# Substitutions at the interface of a minibinder and a DUF35 protein

A tyrosine on a β-strand of the target, a DUF35 domain-containing protein from Sulfolobaceae, sits where a strand, a helix and a loop of a 69-residue minibinder converge.

Target sequence: MEKLSILLEKYNEVYNEGYFPAIKCKNCGYTTQVLRNRCIRCNSDNLEIIKISHGKIYSYTVINRGLDEITAVVIVDADGVKVKGNYMGDQNYLKIGNLVKSTKIENKPVLIPLSQ

Starting binder: PEDVRFYFPKLPPEEWEKDFTLEELIDHLLFVLEQVDDEAEEFEEELEGAGSVKEVIRLMERYFKVELQ

Beside this tyrosine, Tyr58, the binder's first strand pairs with target residues Tyr60 to Asn64, while its second helix covers target Val73, Ile75 and Lys84. All structures and binding outcomes here come from calculation, not measurement. Each step is compared with the parent sequence, the best design up to that point.

## D3T, P9K, D19Y and F31L

Binder Asp3 pairs with the backbone of target Asn64, Pro9 contacts target Tyr58, Asp19 target Tyr58 and Lys82, and Phe31 target Val73 and Lys84. Replacing them is predicted to be strongly deleterious. No reliable bound arrangement emerges, so the cause cannot be localized.

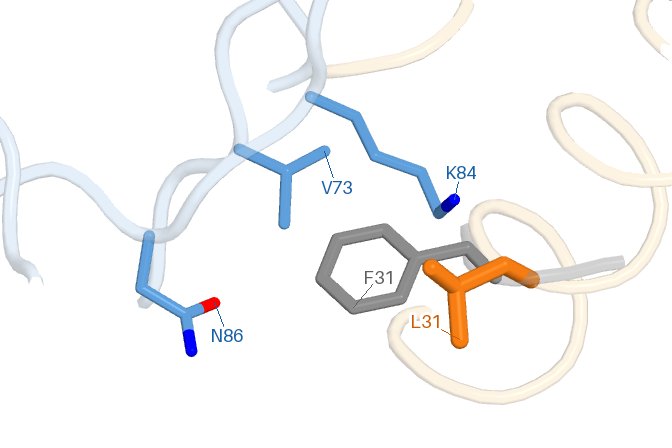
F31L overlaid on the parent pose, with the old side chain gray, the new one orange, and target Val73, Lys84 and Asn86 blue. In every panel, a dashed line is a polar contact in that particular model; the text counts only contacts that most of the models share.

## P9V and E17R

Binder Pro9 rests on target Tyr58, whereas Glu17 in the first helix has no stable partner. The calculation strongly disfavors the pair and cannot place the binder reliably. Proline's rigid ring may shape the strand's end, although P9V is not isolated.

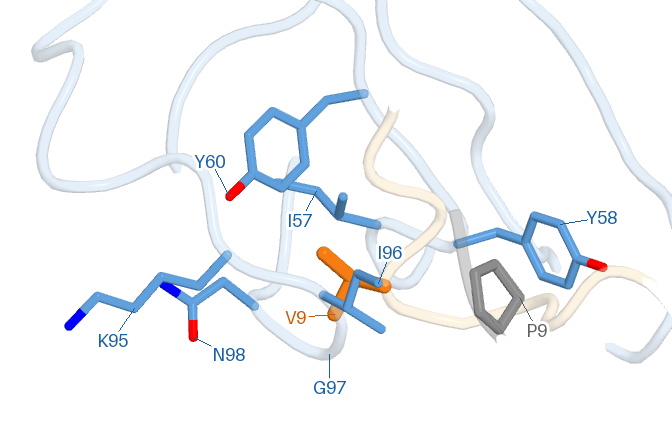
P9V overlaid on the parent pose, near target Tyr58, Tyr60 and Ile96.

## V4F, F20M, H28Q and V36T

Binder Val4 and Val36 contact target Ile63, while binder Phe20 and His28 share target Ile75. These substitutions are predicted to weaken binding. Binder Gln28 adds a hydrogen bond to the target Lys82 backbone, but Phe4 and Thr36 leave Ile63, and Met20 leaves Ile75. Poorer burial of these isoleucines may outweigh the new bond.

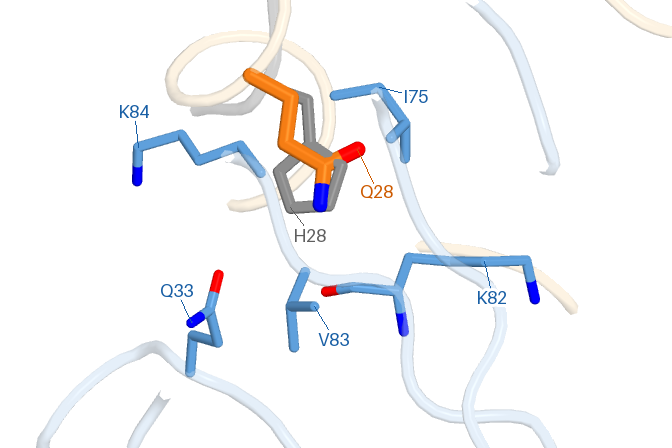
H28Q beside target Ile75, Lys82 and Lys84.

## V4T, Y7F and D19Q

Binder Val4, Tyr7 and Asp19 meet target Ile63, Tyr60 and the Tyr58–Lys82 pair, respectively. The variant is computed to be unfavorable. Phe7 preserves the tyrosine's contacts, but Thr4 loses Ile63 and Gln19 loses Lys82, suggesting a cost in hydrophobic packing or charge complementarity.

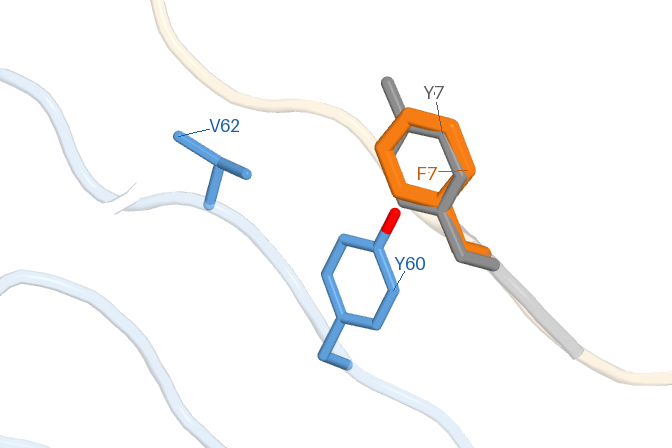
Y7F beside target Tyr60 and Val62.

## E2S, F6A, Y7L and F8D

Binder Glu2 forms a salt bridge with target Arg65, and the aromatic run Phe6–Tyr7–Phe8 covers target Tyr58 to Thr61 and Ile75. Binding is predicted to weaken sharply, with no dependable complex. Removing the rings and placing a carboxylate near hydrophobic surface plausibly undermines strand pairing.

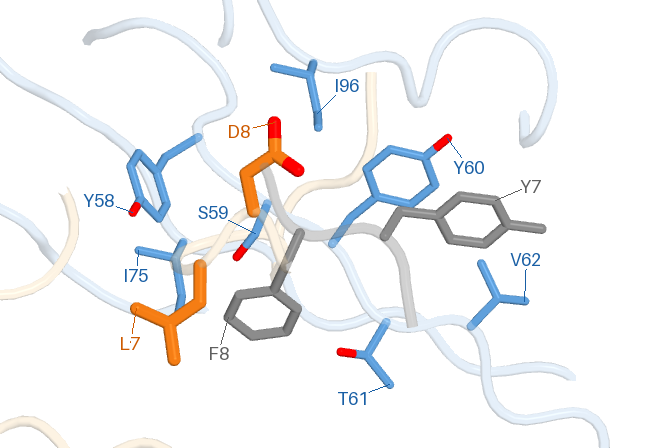
F8D and Y7L overlaid on the parent pose, near target Tyr58, Ser59, Tyr60 and Ile75.

## F6Y, Y7L, D27Y and H28Q

Binder Phe6 and Tyr7 lie on target Thr61 and Tyr60, while Asp27 and His28 engage target Lys84, the former through a salt bridge. The combination is computed to be highly unfavorable. No trustworthy pose results, leaving the lost charge and the lost ring at position 7 as possible causes.

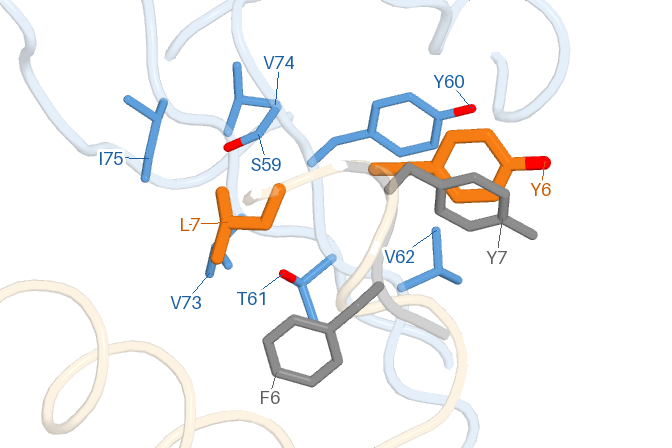
Y7L and F6Y overlaid on the parent pose, near target Tyr60, Thr61 and Ile75.

## Y7H and Q35N

Binder Tyr7 pairs with and lies against target Tyr60. Gln35, ending the second helix, touches target Ile63 and makes a backbone hydrogen bond to target Arg65. The pair is predicted to be strongly beneficial and enters the parent sequence.

His7 keeps the Tyr60 contacts, and Asn35 keeps its bond while exchanging Ile63 for target Val73. Binder Trp16 reaches target Tyr58, although some other contacts lapse. The shorter amide may seat the helix better, but neither substitution is isolated.

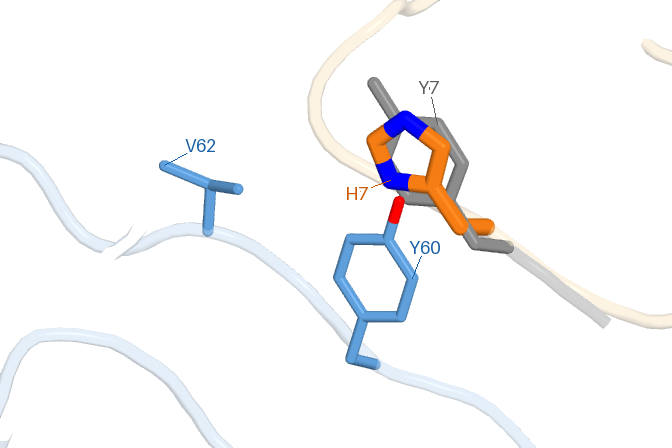
Y7H beside target Tyr60 and Val62.

## R5T, F8L and V36M

Binder Arg5 pairs with target Val62, Phe8 touches target Ser59, and loop residue Val36 meets target Thr61 and Ile63. The calculation favors this variant, which becomes the parent sequence.

Thr5 retains the pairing, Leu8 only grazes the target, and Met36 rests on Ile63. Binder Glu2 gains contact with Ile63 and a salt bridge to target Arg65. Threonine's strand propensity or methionine's flexible reach could contribute.

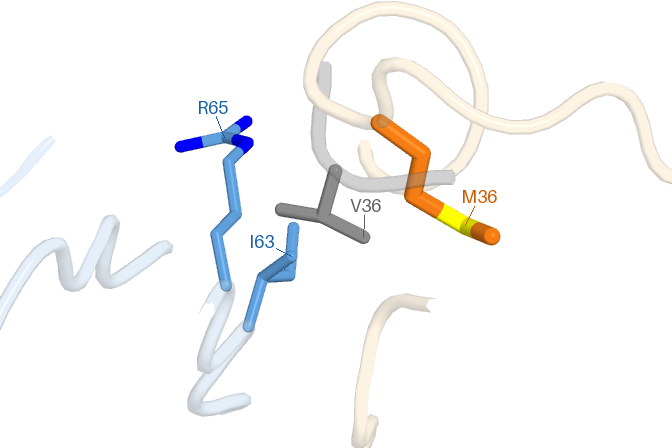
V36M near target Ile63 and Arg65, with the old binder overlaid on the new pose.

## D3E and D37K

Binder Asp3 pairs with target Asn64, and loop residue Asp37 forms a salt bridge with target Arg65. The step is predicted to be neutral and is not retained. Glu3 keeps the backbone bond, while Lys37 gains a bridge to target Glu69 that may offset repulsion from Arg65.

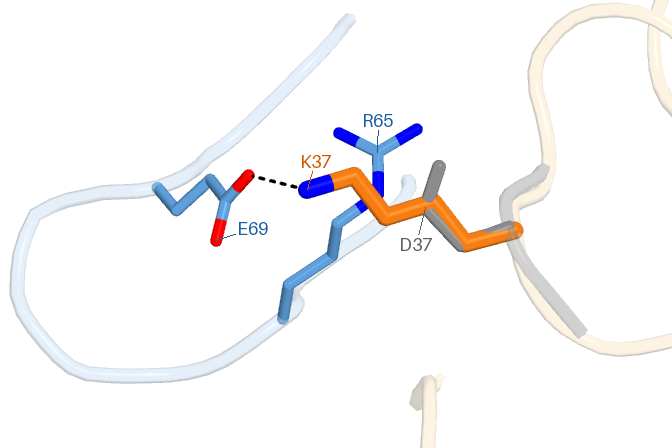
D37K beside target Arg65 and Glu69.

## V4R and E23M

Binder Val4 covers target Ile63, and Glu23 on the second helix contacts target Val34 and bridges to Arg36. Their replacement is predicted to weaken binding greatly. Arg4 bonds to the target Val62 backbone instead, Met23 merely brushes Arg36, and binder Glu2 loses its partners. A displaced N-terminus and lost ion pairs are likely contributors.

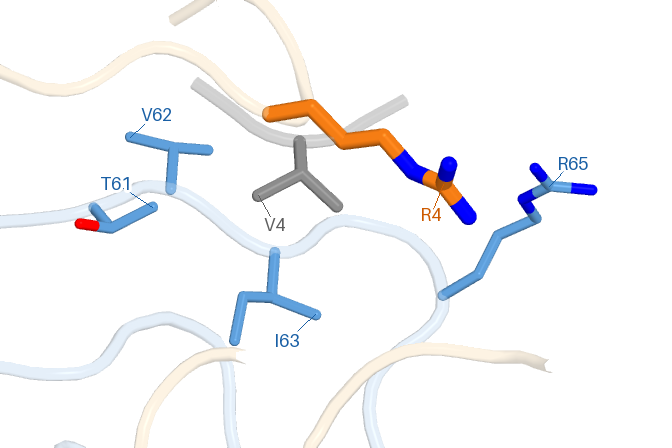
V4R near target Val62, Ile63 and Arg65.

## F31Y and N35D

Binder Phe31 lies across target Val73 and Lys84 to Asn86, while Asn35 hydrogen-bonds to target Arg65 and Asn86. The calculation heavily disfavors this pair. Tyr31 bonds to Asn86 but leaves target Gly85, and Asp35 retains only a glancing contact with Arg65. This patch may accommodate an extra hydroxyl or charge poorly.

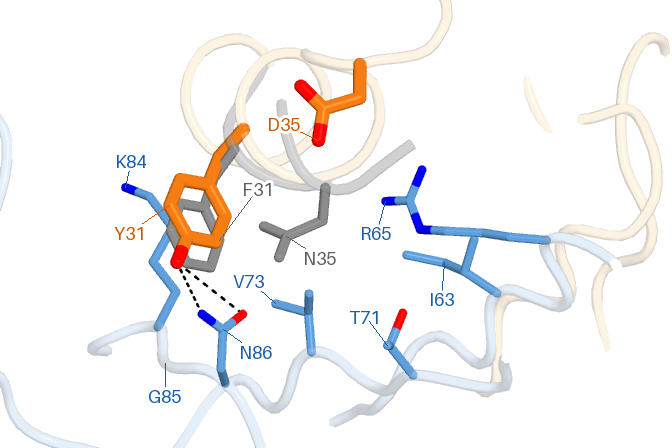
F31Y and N35D near target Arg65, Val73, Lys84 and Asn86.

## D3E, D19E, H28F and A40M

Binder Asp3 pairs with target Asn64, Asp19 meets target Tyr58 and Lys82, and His28 touches target Ile75; binder Ala40 has no stable contact. The substitutions are predicted to strengthen binding and are all carried forward.

Glu19 keeps the Tyr58 hydrogen bond and forms a salt bridge with Lys82, while Phe28 covers Ile75 and target Lys84. Contacts at binder positions 3 and 40 are unchanged. The longer acid and more hydrophobic ring are plausible contributors, but their effects cannot be separated.

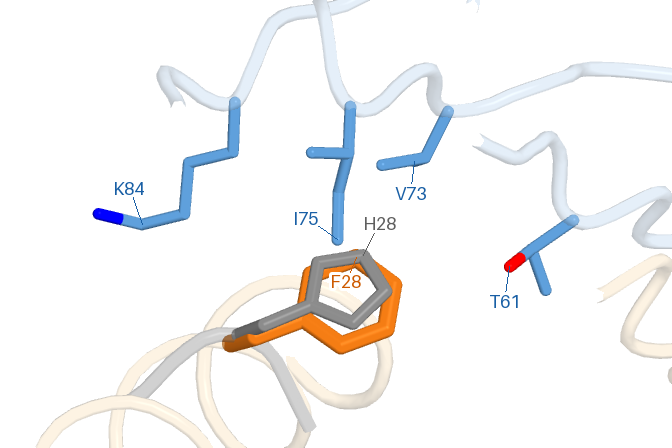
H28F near target Val73, Ile75 and Lys84.

## E19T, E24F and F31R

Binder Glu19 bridges to target Lys82, Glu24 hydrogen-bonds to target Tyr30 and Thr32, and Phe31 covers target Val73, Lys84 and Gly85. The step is predicted to be deleterious. Phe24 packs broadly around target Ile75 and Lys82, but those polar bonds disappear and Arg31 approaches the like-charged Lys84. Electrostatic losses probably exceed the packing gain.

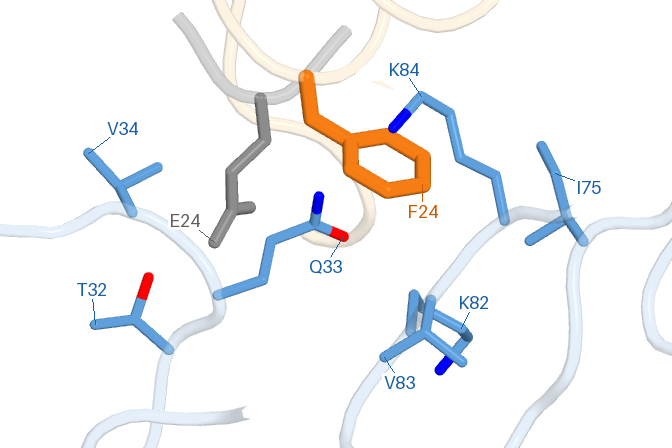
E24F near target Gln33, Ile75, Lys82 and Lys84.

## P13D, D37K and I57L

Of binder Pro13, Asp37 and Ile57, only Asp37 steadily engages the target, at Arg65. The computed effect is neutral, so the parent sequence stands. Lys37 again pairs with target Glu69, apparently trading one salt bridge for another.

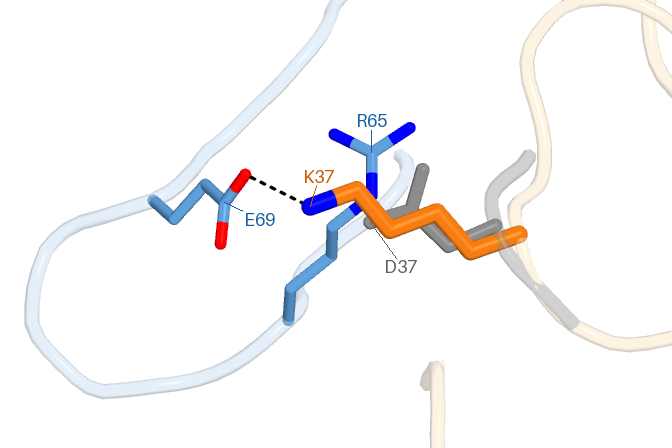
D37K with target Arg65 and Glu69.

## F20M, F31L and N35D

Binder Phe20 spans target Tyr58, Ile75 and Lys82, while Phe31 and Asn35 share target Val73 and reach target Gly85 and Asn86, respectively. The variant is computed to be very unfavorable. Met20 keeps only Ile75, Leu31 loses Gly85, and Asp35 loses Val73 and Asn86. Each loss resembles an earlier one at that position, suggesting that the rings and the amide's hydrogen-bond donor fit better.

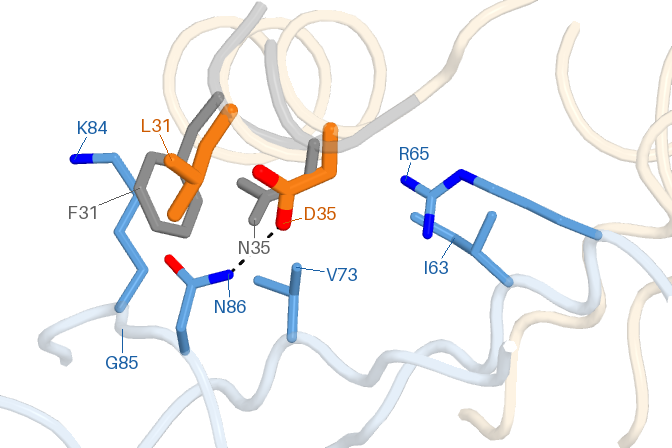
N35D and F31L near target Arg65, Val73, Gly85 and Asn86.

## T5R, E39G and R62K

Binder Thr5 pairs with target Val62, whereas binder Glu39 and Arg62 lack steady target contacts. Predicted binding is essentially unchanged, and the substitutions are dropped. Arg5 makes the same backbone bond, which probably depends little on the side chain.

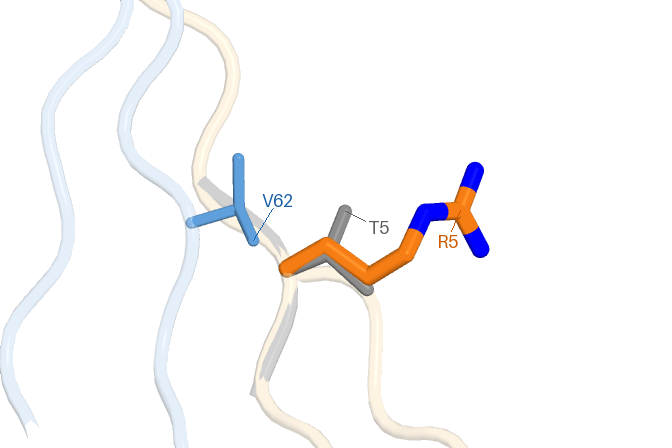
T5R beside target Val62.

## T21V and V32L

Binder loop residue Thr21 skims target Tyr30, Ile40 and Arg41, and helix residue Val32 rests on target Thr61. This pair is predicted to be strongly deleterious. Val21 packs against Tyr30 and Leu32 adds target Ile63 and Val73, while binder Phe20 loses target Ile75. These contacts do not readily explain the penalty, though crowding is possible.

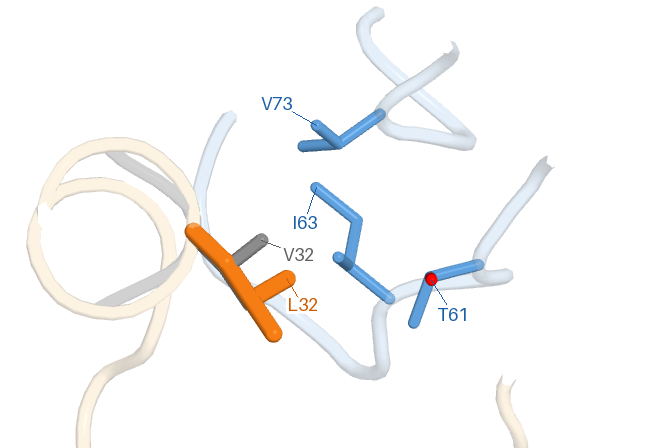
V32L among target Thr61, Ile63 and Val73.

## E2H, F31Y, V32M and D37E

Binder Glu2 and Asp37 both bridge to target Arg65, with Phe31 over target Val73 and Val32 on target Thr61. The calculation strongly disfavors the set. Tyr31 again bonds to target Asn86, but both bridges vanish, Met32 moves to target Val73 and Ile75, and binder residues 3 to 5 lose their strand contacts. Extra bulk at position 32 may disturb the fit, though the other substitutions could also be responsible.

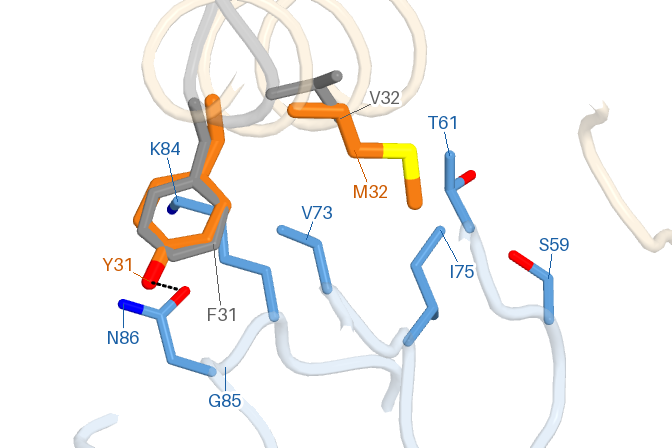
F31Y and V32M near target Thr61, Val73, Ile75 and Asn86.

## The resulting design and the target's preferences

The best design carries D3E, R5T, Y7H, F8L, D19E, H28F, Q35N, V36M and A40M. The calculation strongly favors it over the starting binder and models its interface with confidence.

Final binder: PEEVTFHLPKLPPEEWEKEFTLEELIDFLLFVLENMDDEMEEFEEELEGAGSVKEVIRLMERYFKVELQ

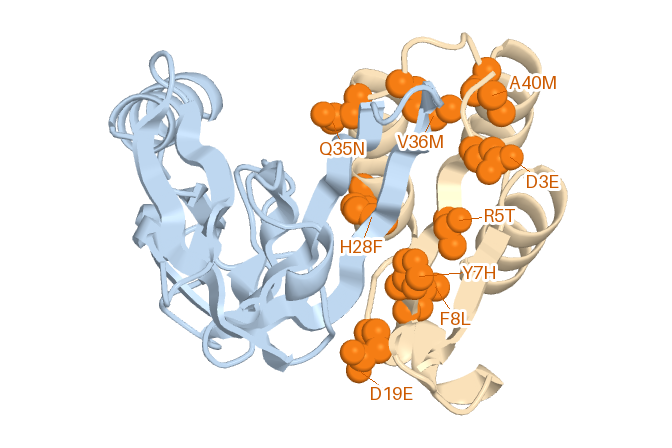
The final complex, with the target pale blue, the binder pale orange, and side chains differing from the start as orange spheres.

The predictions favor a binder strand paired with target Tyr60 to Asn64. Binder positions 3 and 5 bond through the backbone and tolerate some variation. The favored designs keep valine at 4 against target Ile63, rings at 6 and 7, and proline at 9 against target Tyr58.

Over the adjoining sheet, they favor phenylalanines at binder positions 20, 28 and 31, covering target Val73, Ile75 and the neighboring lysines. A compact valine at 32, a neutral asparagine at 35 bonded to target Asn86, and a hydrophobic residue at 36 complete this face. Around it, binder acids answer the target's positive charges: positions 2 and 37 with Arg65, 19 with Lys82, 23 with Arg36, and 27 with Lys84. Position 37 also accepts lysine, probably because target Glu69 is within reach.

The calculations argue against replacing binder Val4, Pro9, Phe20 or Phe31, enlarging Val32, or placing leucine at 7 or aspartate at 35. Because substitutions are always made in groups, these preferences remain inferences from recurring patterns.